# A nanobody interface on a Nudix hydrolase domain

The surface covered by the nanobody consists of strands, a short loop and a neighbouring helix, and mixes hydrophobic side chains with charged ones. It belongs to a Nudix hydrolase domain-containing protein from Bacillales.

Target: MGTRSCAAIIKDDLILMVRQTYKGNTFWTLPGGRIEPSEKPSDCAIRETKEETGLEIEIIDLVCAFFNETIDGLYYCYLGRVIGGKAELGTEPELSTDSQELKELRWFPISKMKNHKEVKRVLAFVREKQIVTKCRVLNLWS

Starting nanobody: EVQLVESGGGLVQAGGSLRLSCVASGITISSKQLAWYRQPPGNERDWVATIYRTRTFYADSVKGRFTVSRDNAKNTLYLQMNSLEPEDTATYYCWDDNAIIWGQGTLVTVSS

Here is the predicted structure of the unmutated complex.
């Protein structure tokens, strides 16, 4: 396995999620993927977001980094802001057999995703930043 | 409930050493993933180090200079910082991924 990097992209109180199906299991997750050799985790989050969703983003901050047992590697999550592009589902590998990766992308009200593990980390980060740097966080939430 | 309290920060000259502590309450660190982050003045928060069970991981910028460890009897996470540089100036935070909480931070200032 390898190190994964992803982006929490928030616009107008919505968070962008991609739906993945792999061997019959379907789940919503943040746009992201495996870090390439010599690639910075933040650059990976930007690249994978563009590849998967068509959106160009700038990194605002690092939400978290931790060791993920499932991938046997580090997991990075960044807070990103849209600076360009049009959201549309990208096609990673072409569907030819059982290698289906992405099925859907969708903007969710972030309040409706409160129980999603990745979103919980984003919310905890934003709450902590709101205590320290209130002006910046107000633009992401009410 | 679950609380993380950092301490040990302060002013130190370049080349010096500091040891940061993070005391956890409401959770047992022996079975948890814990991490150190830092936020330099005017910059975004950076990951520094992670400890998971017996495994440790470090950002390239601190590898060889910083050591993360824990004392299960004291429910405490440590960051030993050696060969400090002015670029290490930051507020240092600990993080518990299981409880998904941050500590309040401890300021480290490295003067040239």

Every structure and effect described here comes from prediction, and binding was never measured. Numbering is sequential along each chain and follows no antibody scheme. Each step makes replacements in the template, the best design up to that point, and is judged against it.

## The central strand

The first step is T50K, in CDR2, where the binder's Thr50 only grazes the target's Ala65 and Phe67. The variant is predicted to bind far worse and is set aside. It has no reliable placement on the target, perhaps because a long, charged side chain is costly to bury against this nonpolar patch.

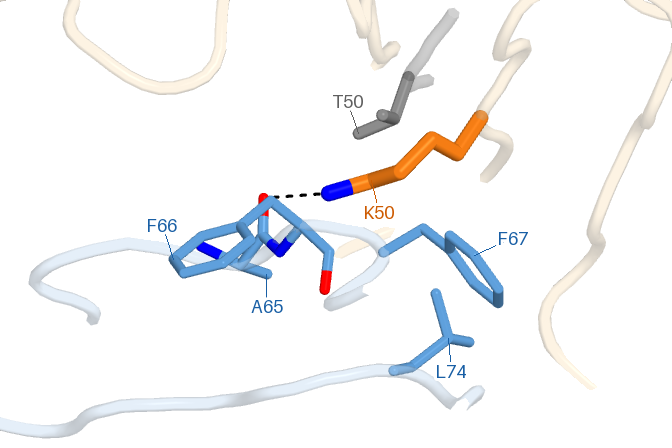
T50K beside the target's Ala65, Phe66, Phe67 and Leu74, with the old side chain gray, the new one orange and target residues blue. These views use one predicted model apiece and draw its polar contacts as dashes; some don't hold up in repeat predictions, and the text doesn't count them.

The second step, Q33R/T50I, revisits that threonine and also replaces Gln33 of CDR1, which rests on the target's Phe66 and Phe67 and hydrogen-bonds to the Phe67 backbone. The modelled interface is far more stable, and this design becomes the template. Ile50 packs against the target's Ala65, Phe66, Phe67 and Leu74, while Arg33 forms a salt bridge with Glu69, despite lying near the positive Lys117 and Arg121. Better hydrophobic filling and the new charge pair may both contribute, but their shares cannot be separated.

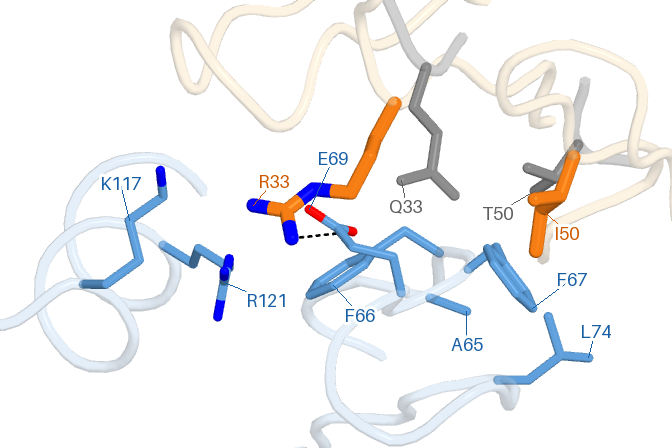
Q33R/T50I among the target's Ala65, Phe66, Phe67, Glu69, Leu74, Lys117 and Arg121.

## Where the helix meets the strand

I100Q replaces a CDR3 isoleucine lying against the target's Lys117, Lys120 and Arg121. It leaves the predicted hold far looser, so the template stands. Gln100 touches Arg121 and hydrogen-bonds to its backbone, but loses both lysines. The hydrocarbon stems of these basic residues probably suit a nonpolar partner better.

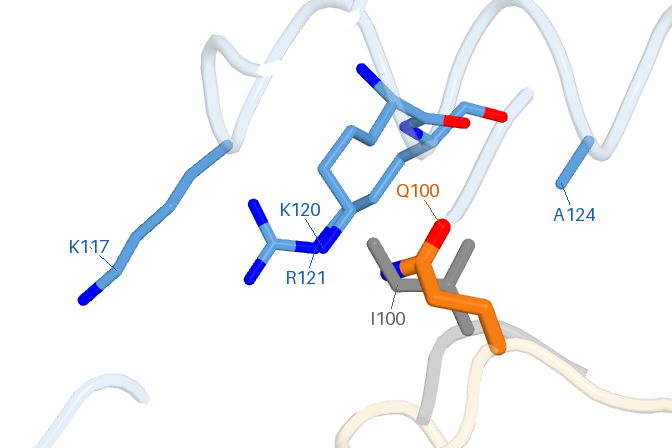
I100Q facing the target's Lys117, Lys120, Arg121 and Ala124.

D97Y changes the CDR3 aspartate that touches the target's Phe66 and forms a salt bridge with Arg121. Computed affinity falls, and the variant is not kept. Tyr97 reaches both residues, with a hydrogen bond in place of the salt bridge. The binder's Trp95 gains Phe66, but Arg33 loses it and Ile50 loses Phe67, so the ring may crowd the site.

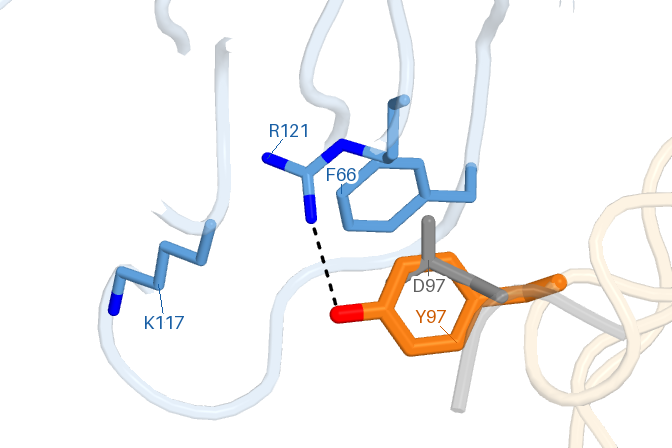
D97Y near the target's Phe66, Lys117 and Arg121.

I50Y/D97Q replaces the same aspartate along with the isoleucine seated on the target's Ala65, Phe66, Phe67 and Leu74. The variant is expected to bind far worse and is dropped. No dependable arrangement of the complex emerges. Tyrosine may be too large for position 50, although the glutamine could share the blame.

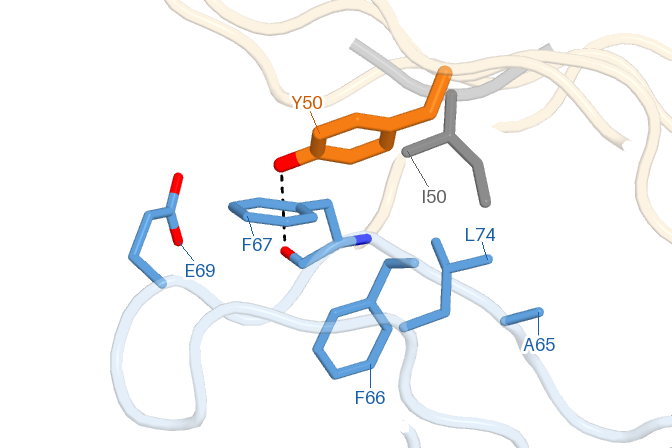
I50Y beside the target's Ala65, Phe66, Phe67, Glu69 and Leu74.

## The edge at Asp72

R55H alters a CDR2 arginine that lies on the target's Phe67 and pairs with Asp72. The predicted interface is less stable, so the arginine stays. His55 makes no lasting contact, probably because it lacks the reach and dependable positive charge of arginine.

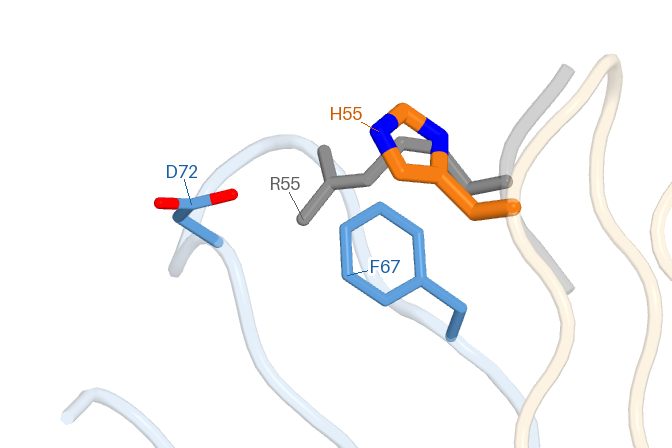
R55H near the target's Phe67 and Asp72.

R55L/I100A replaces that arginine and the isoleucine resting on the target's Lys117, Lys120 and Arg121. The modelled hold is much looser, and neither replacement is retained. Leu55 still touches Phe67 but cannot pair with Asp72, and Ala100 reaches only Arg121. Either loss could matter.

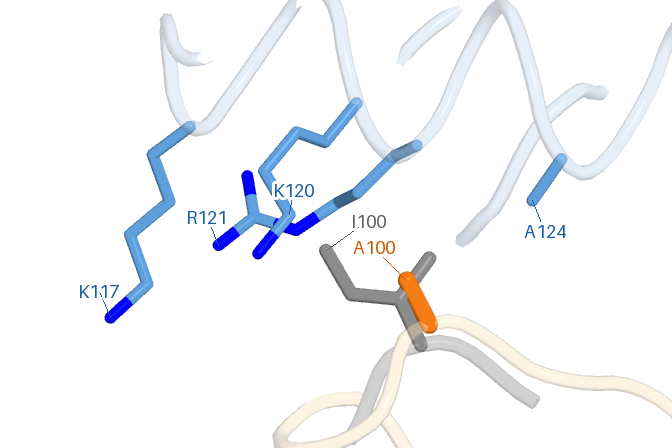
I100A facing the target's Lys117, Lys120, Arg121 and Ala124.

## The site beside Phe66 and Arg121

D97N removes the charge from the binder's aspartate, which touches the target's Phe66 and pairs with Arg121. Predicted affinity drops, and the template is unchanged. Asn97 keeps Phe66 but loses Arg121, suggesting that it takes up similar room without the electrostatic return.

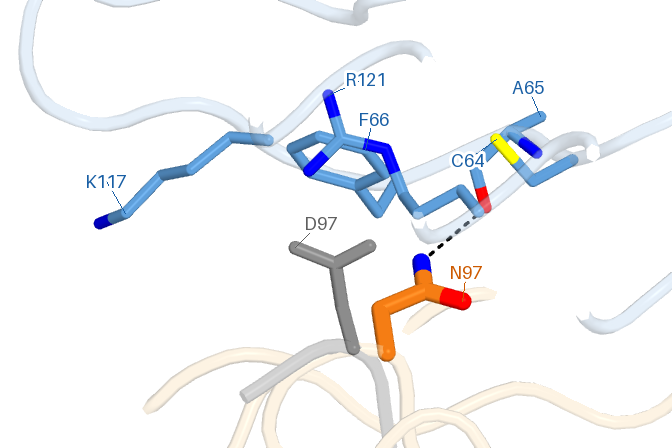
D97N among the target's Cys64, Ala65, Phe66, Lys117 and Arg121.

D97G removes the same side chain from Phe66 and Arg121 altogether. This variant is predicted to bind better and becomes the template. Gly97 has no persistent target contact, so the salt bridge is evidently dispensable. The binder's Trp95 now packs on Phe66, though it also does so with Tyr97, and Trp47 and Ile50 lose the target's Leu74 and Phe67 respectively. Possibly a side chain here carries a steric cost that aspartate partly repays with its charge and glycine avoids.

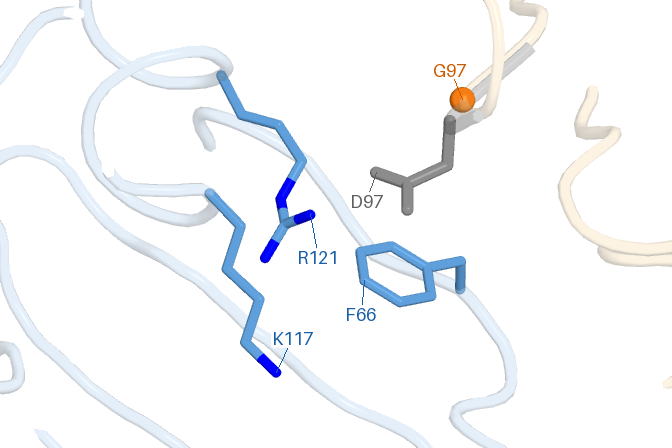
D97G near the target's Phe66, Lys117 and Arg121.

## Around the Glu69 loop

K32H replaces a CDR1 lysine that just brushes the target's Glu69. The computed interface is more stable, and the histidine is carried forward. His32 makes no sustained contact itself, but the binder's Arg33 gains a hydrogen bond to Asn68 and Ile50 regains Phe67. The benefit may be indirect, through the positioning of CDR1.

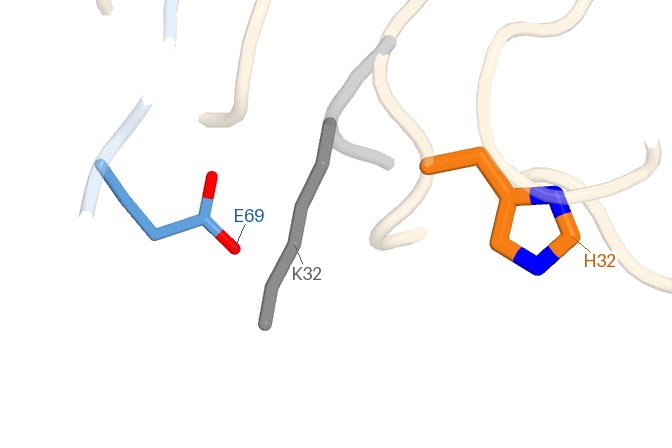
K32H near the target's Glu69.

R33N/I50T replaces the arginine engaging the target's Phe66, Asn68 and Glu69, and the isoleucine covering Ala65, Phe66, Phe67 and Leu74. The expected hold is far looser, and the pair is discarded. Asn33 touches Phe66 and hydrogen-bonds to the Phe67 backbone, much like the starting glutamine, while Thr50 touches only Phe66. The lost salt bridge and thinner packing are both plausible causes.

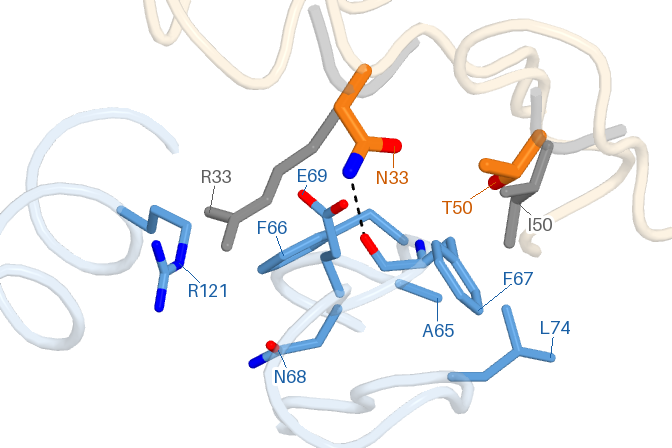
R33N/I50T among the target's Ala65, Phe66, Phe67, Asn68, Glu69, Leu74 and Arg121.

T54D changes a CDR2 threonine with no regular target contact. Predicted affinity holds about steady, and the template is retained. Asp54 also stays clear of the target, which probably explains why its charge matters little.

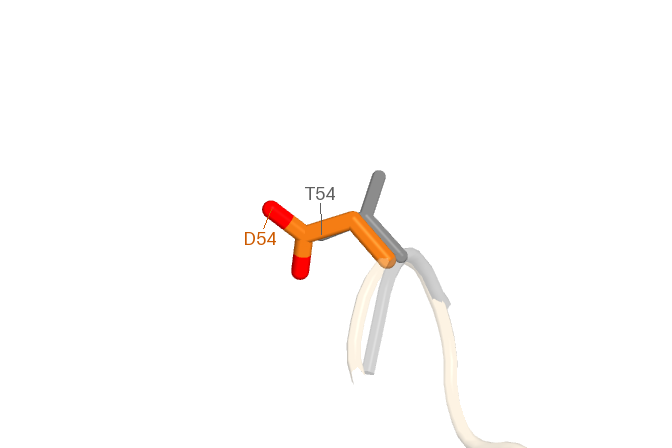
T54D, with no target residue close enough to be drawn.

## The Phe67 and Leu74 patch and its flanks

R33G/F57Y replaces the arginine contacting the target's Phe66, Asn68 and Glu69, and a CDR2 phenylalanine lying on Phe67 and Leu74. The variant is predicted to bind far worse and is not adopted. Tyr57 keeps both contacts, whereas Gly33 merely skims Phe66 and Phe67. Losing the arginine is the likelier cause, though the added hydroxyl is not tested alone.

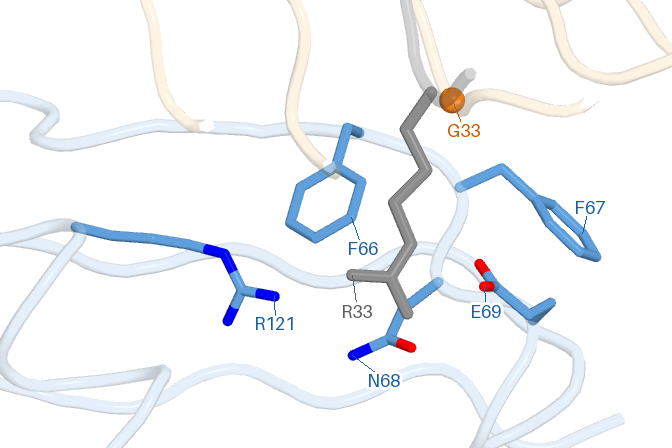
R33G beside the target's Phe66, Phe67, Asn68, Glu69 and Arg121.

F57H/I100F changes the same phenylalanine and the isoleucine that now rests on the target's Lys120 and Arg121. The modelled interface is much less stable, so the template remains. Both new residues keep their predecessors' partners, and the binder's Arg33 trades its hydrogen bond to Asn68 for one to the Phe67 backbone. These contacts do not explain so large a decline.

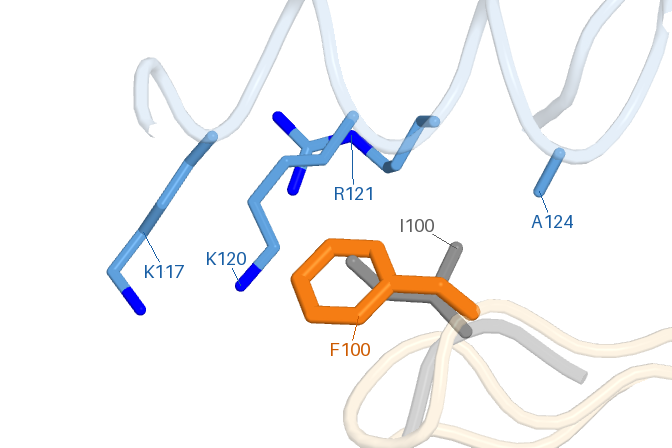
I100F facing the target's Lys117, Lys120, Arg121 and Ala124.

F57Q/I100V again replaces the residues on the target's Phe67 and Leu74 and on Lys120 and Arg121. It leaves the predicted hold far looser and is not kept. Gln57 retains only Leu74 and Val100 only Arg121, while the binder's Arg33 loses Asn68 and Glu69. Reduced packing at either site may unsettle the wider interface.

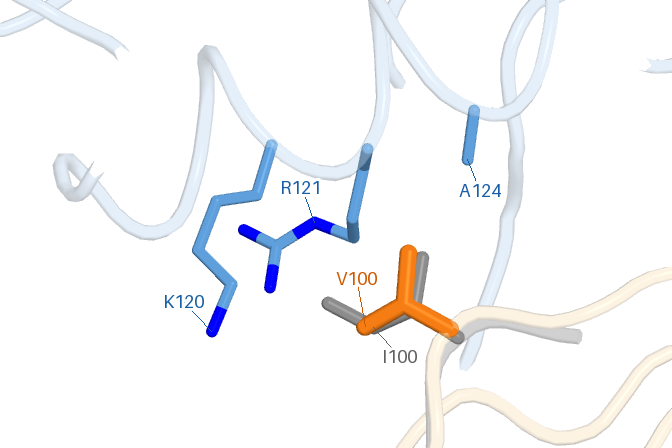
I100V facing the target's Lys120, Arg121 and Ala124.

## The complete interface

The best design carries K32H/Q33R/T50I/D97G. It is predicted to bind far better than the starting nanobody, with a confidently modelled interface.

Final nanobody: EVQLVESGGGLVQAGGSLRLSCVASGITISSHRLAWYRQPPGNERDWVAIIYRTRTFYADSVKGRFTVSRDNAKNTLYLQMNSLEPEDTATYYCWDGNAIIWGQGTLVTVSS

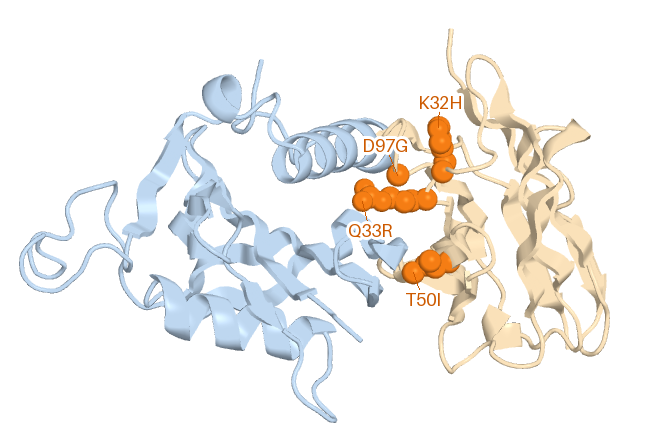
The whole final complex, with the target pale blue, the binder pale orange and side chains that differ from the start as orange spheres.

The predictions favor hydrophobic cover for the target's Ala65, Phe66, Phe67 and Leu74, supplied by isoleucine at binder position 50 and phenylalanine at 57. They favor arginines at 33 and 55 to meet the target's Glu69 and Asp72, and isoleucine at 100 against the stems of Lys120 and Arg121. Support for positions 33 and 57, and for isoleucine at 50, comes only from paired replacements. Glycine is preferred at 97 and histidine at 32, although neither steadily touches the target. The binder's Tyr37, Glu44, Trp47, Tyr52, Trp95 and Trp102 complete the interface but are never varied.

The predictions disfavor lysine at 50, glutamine at 100, histidine at 55, and tyrosine or asparagine at 97. Less certainly, they also argue against tyrosine at 50, shorter side chains at 33 or 100, and more polar ones at 57.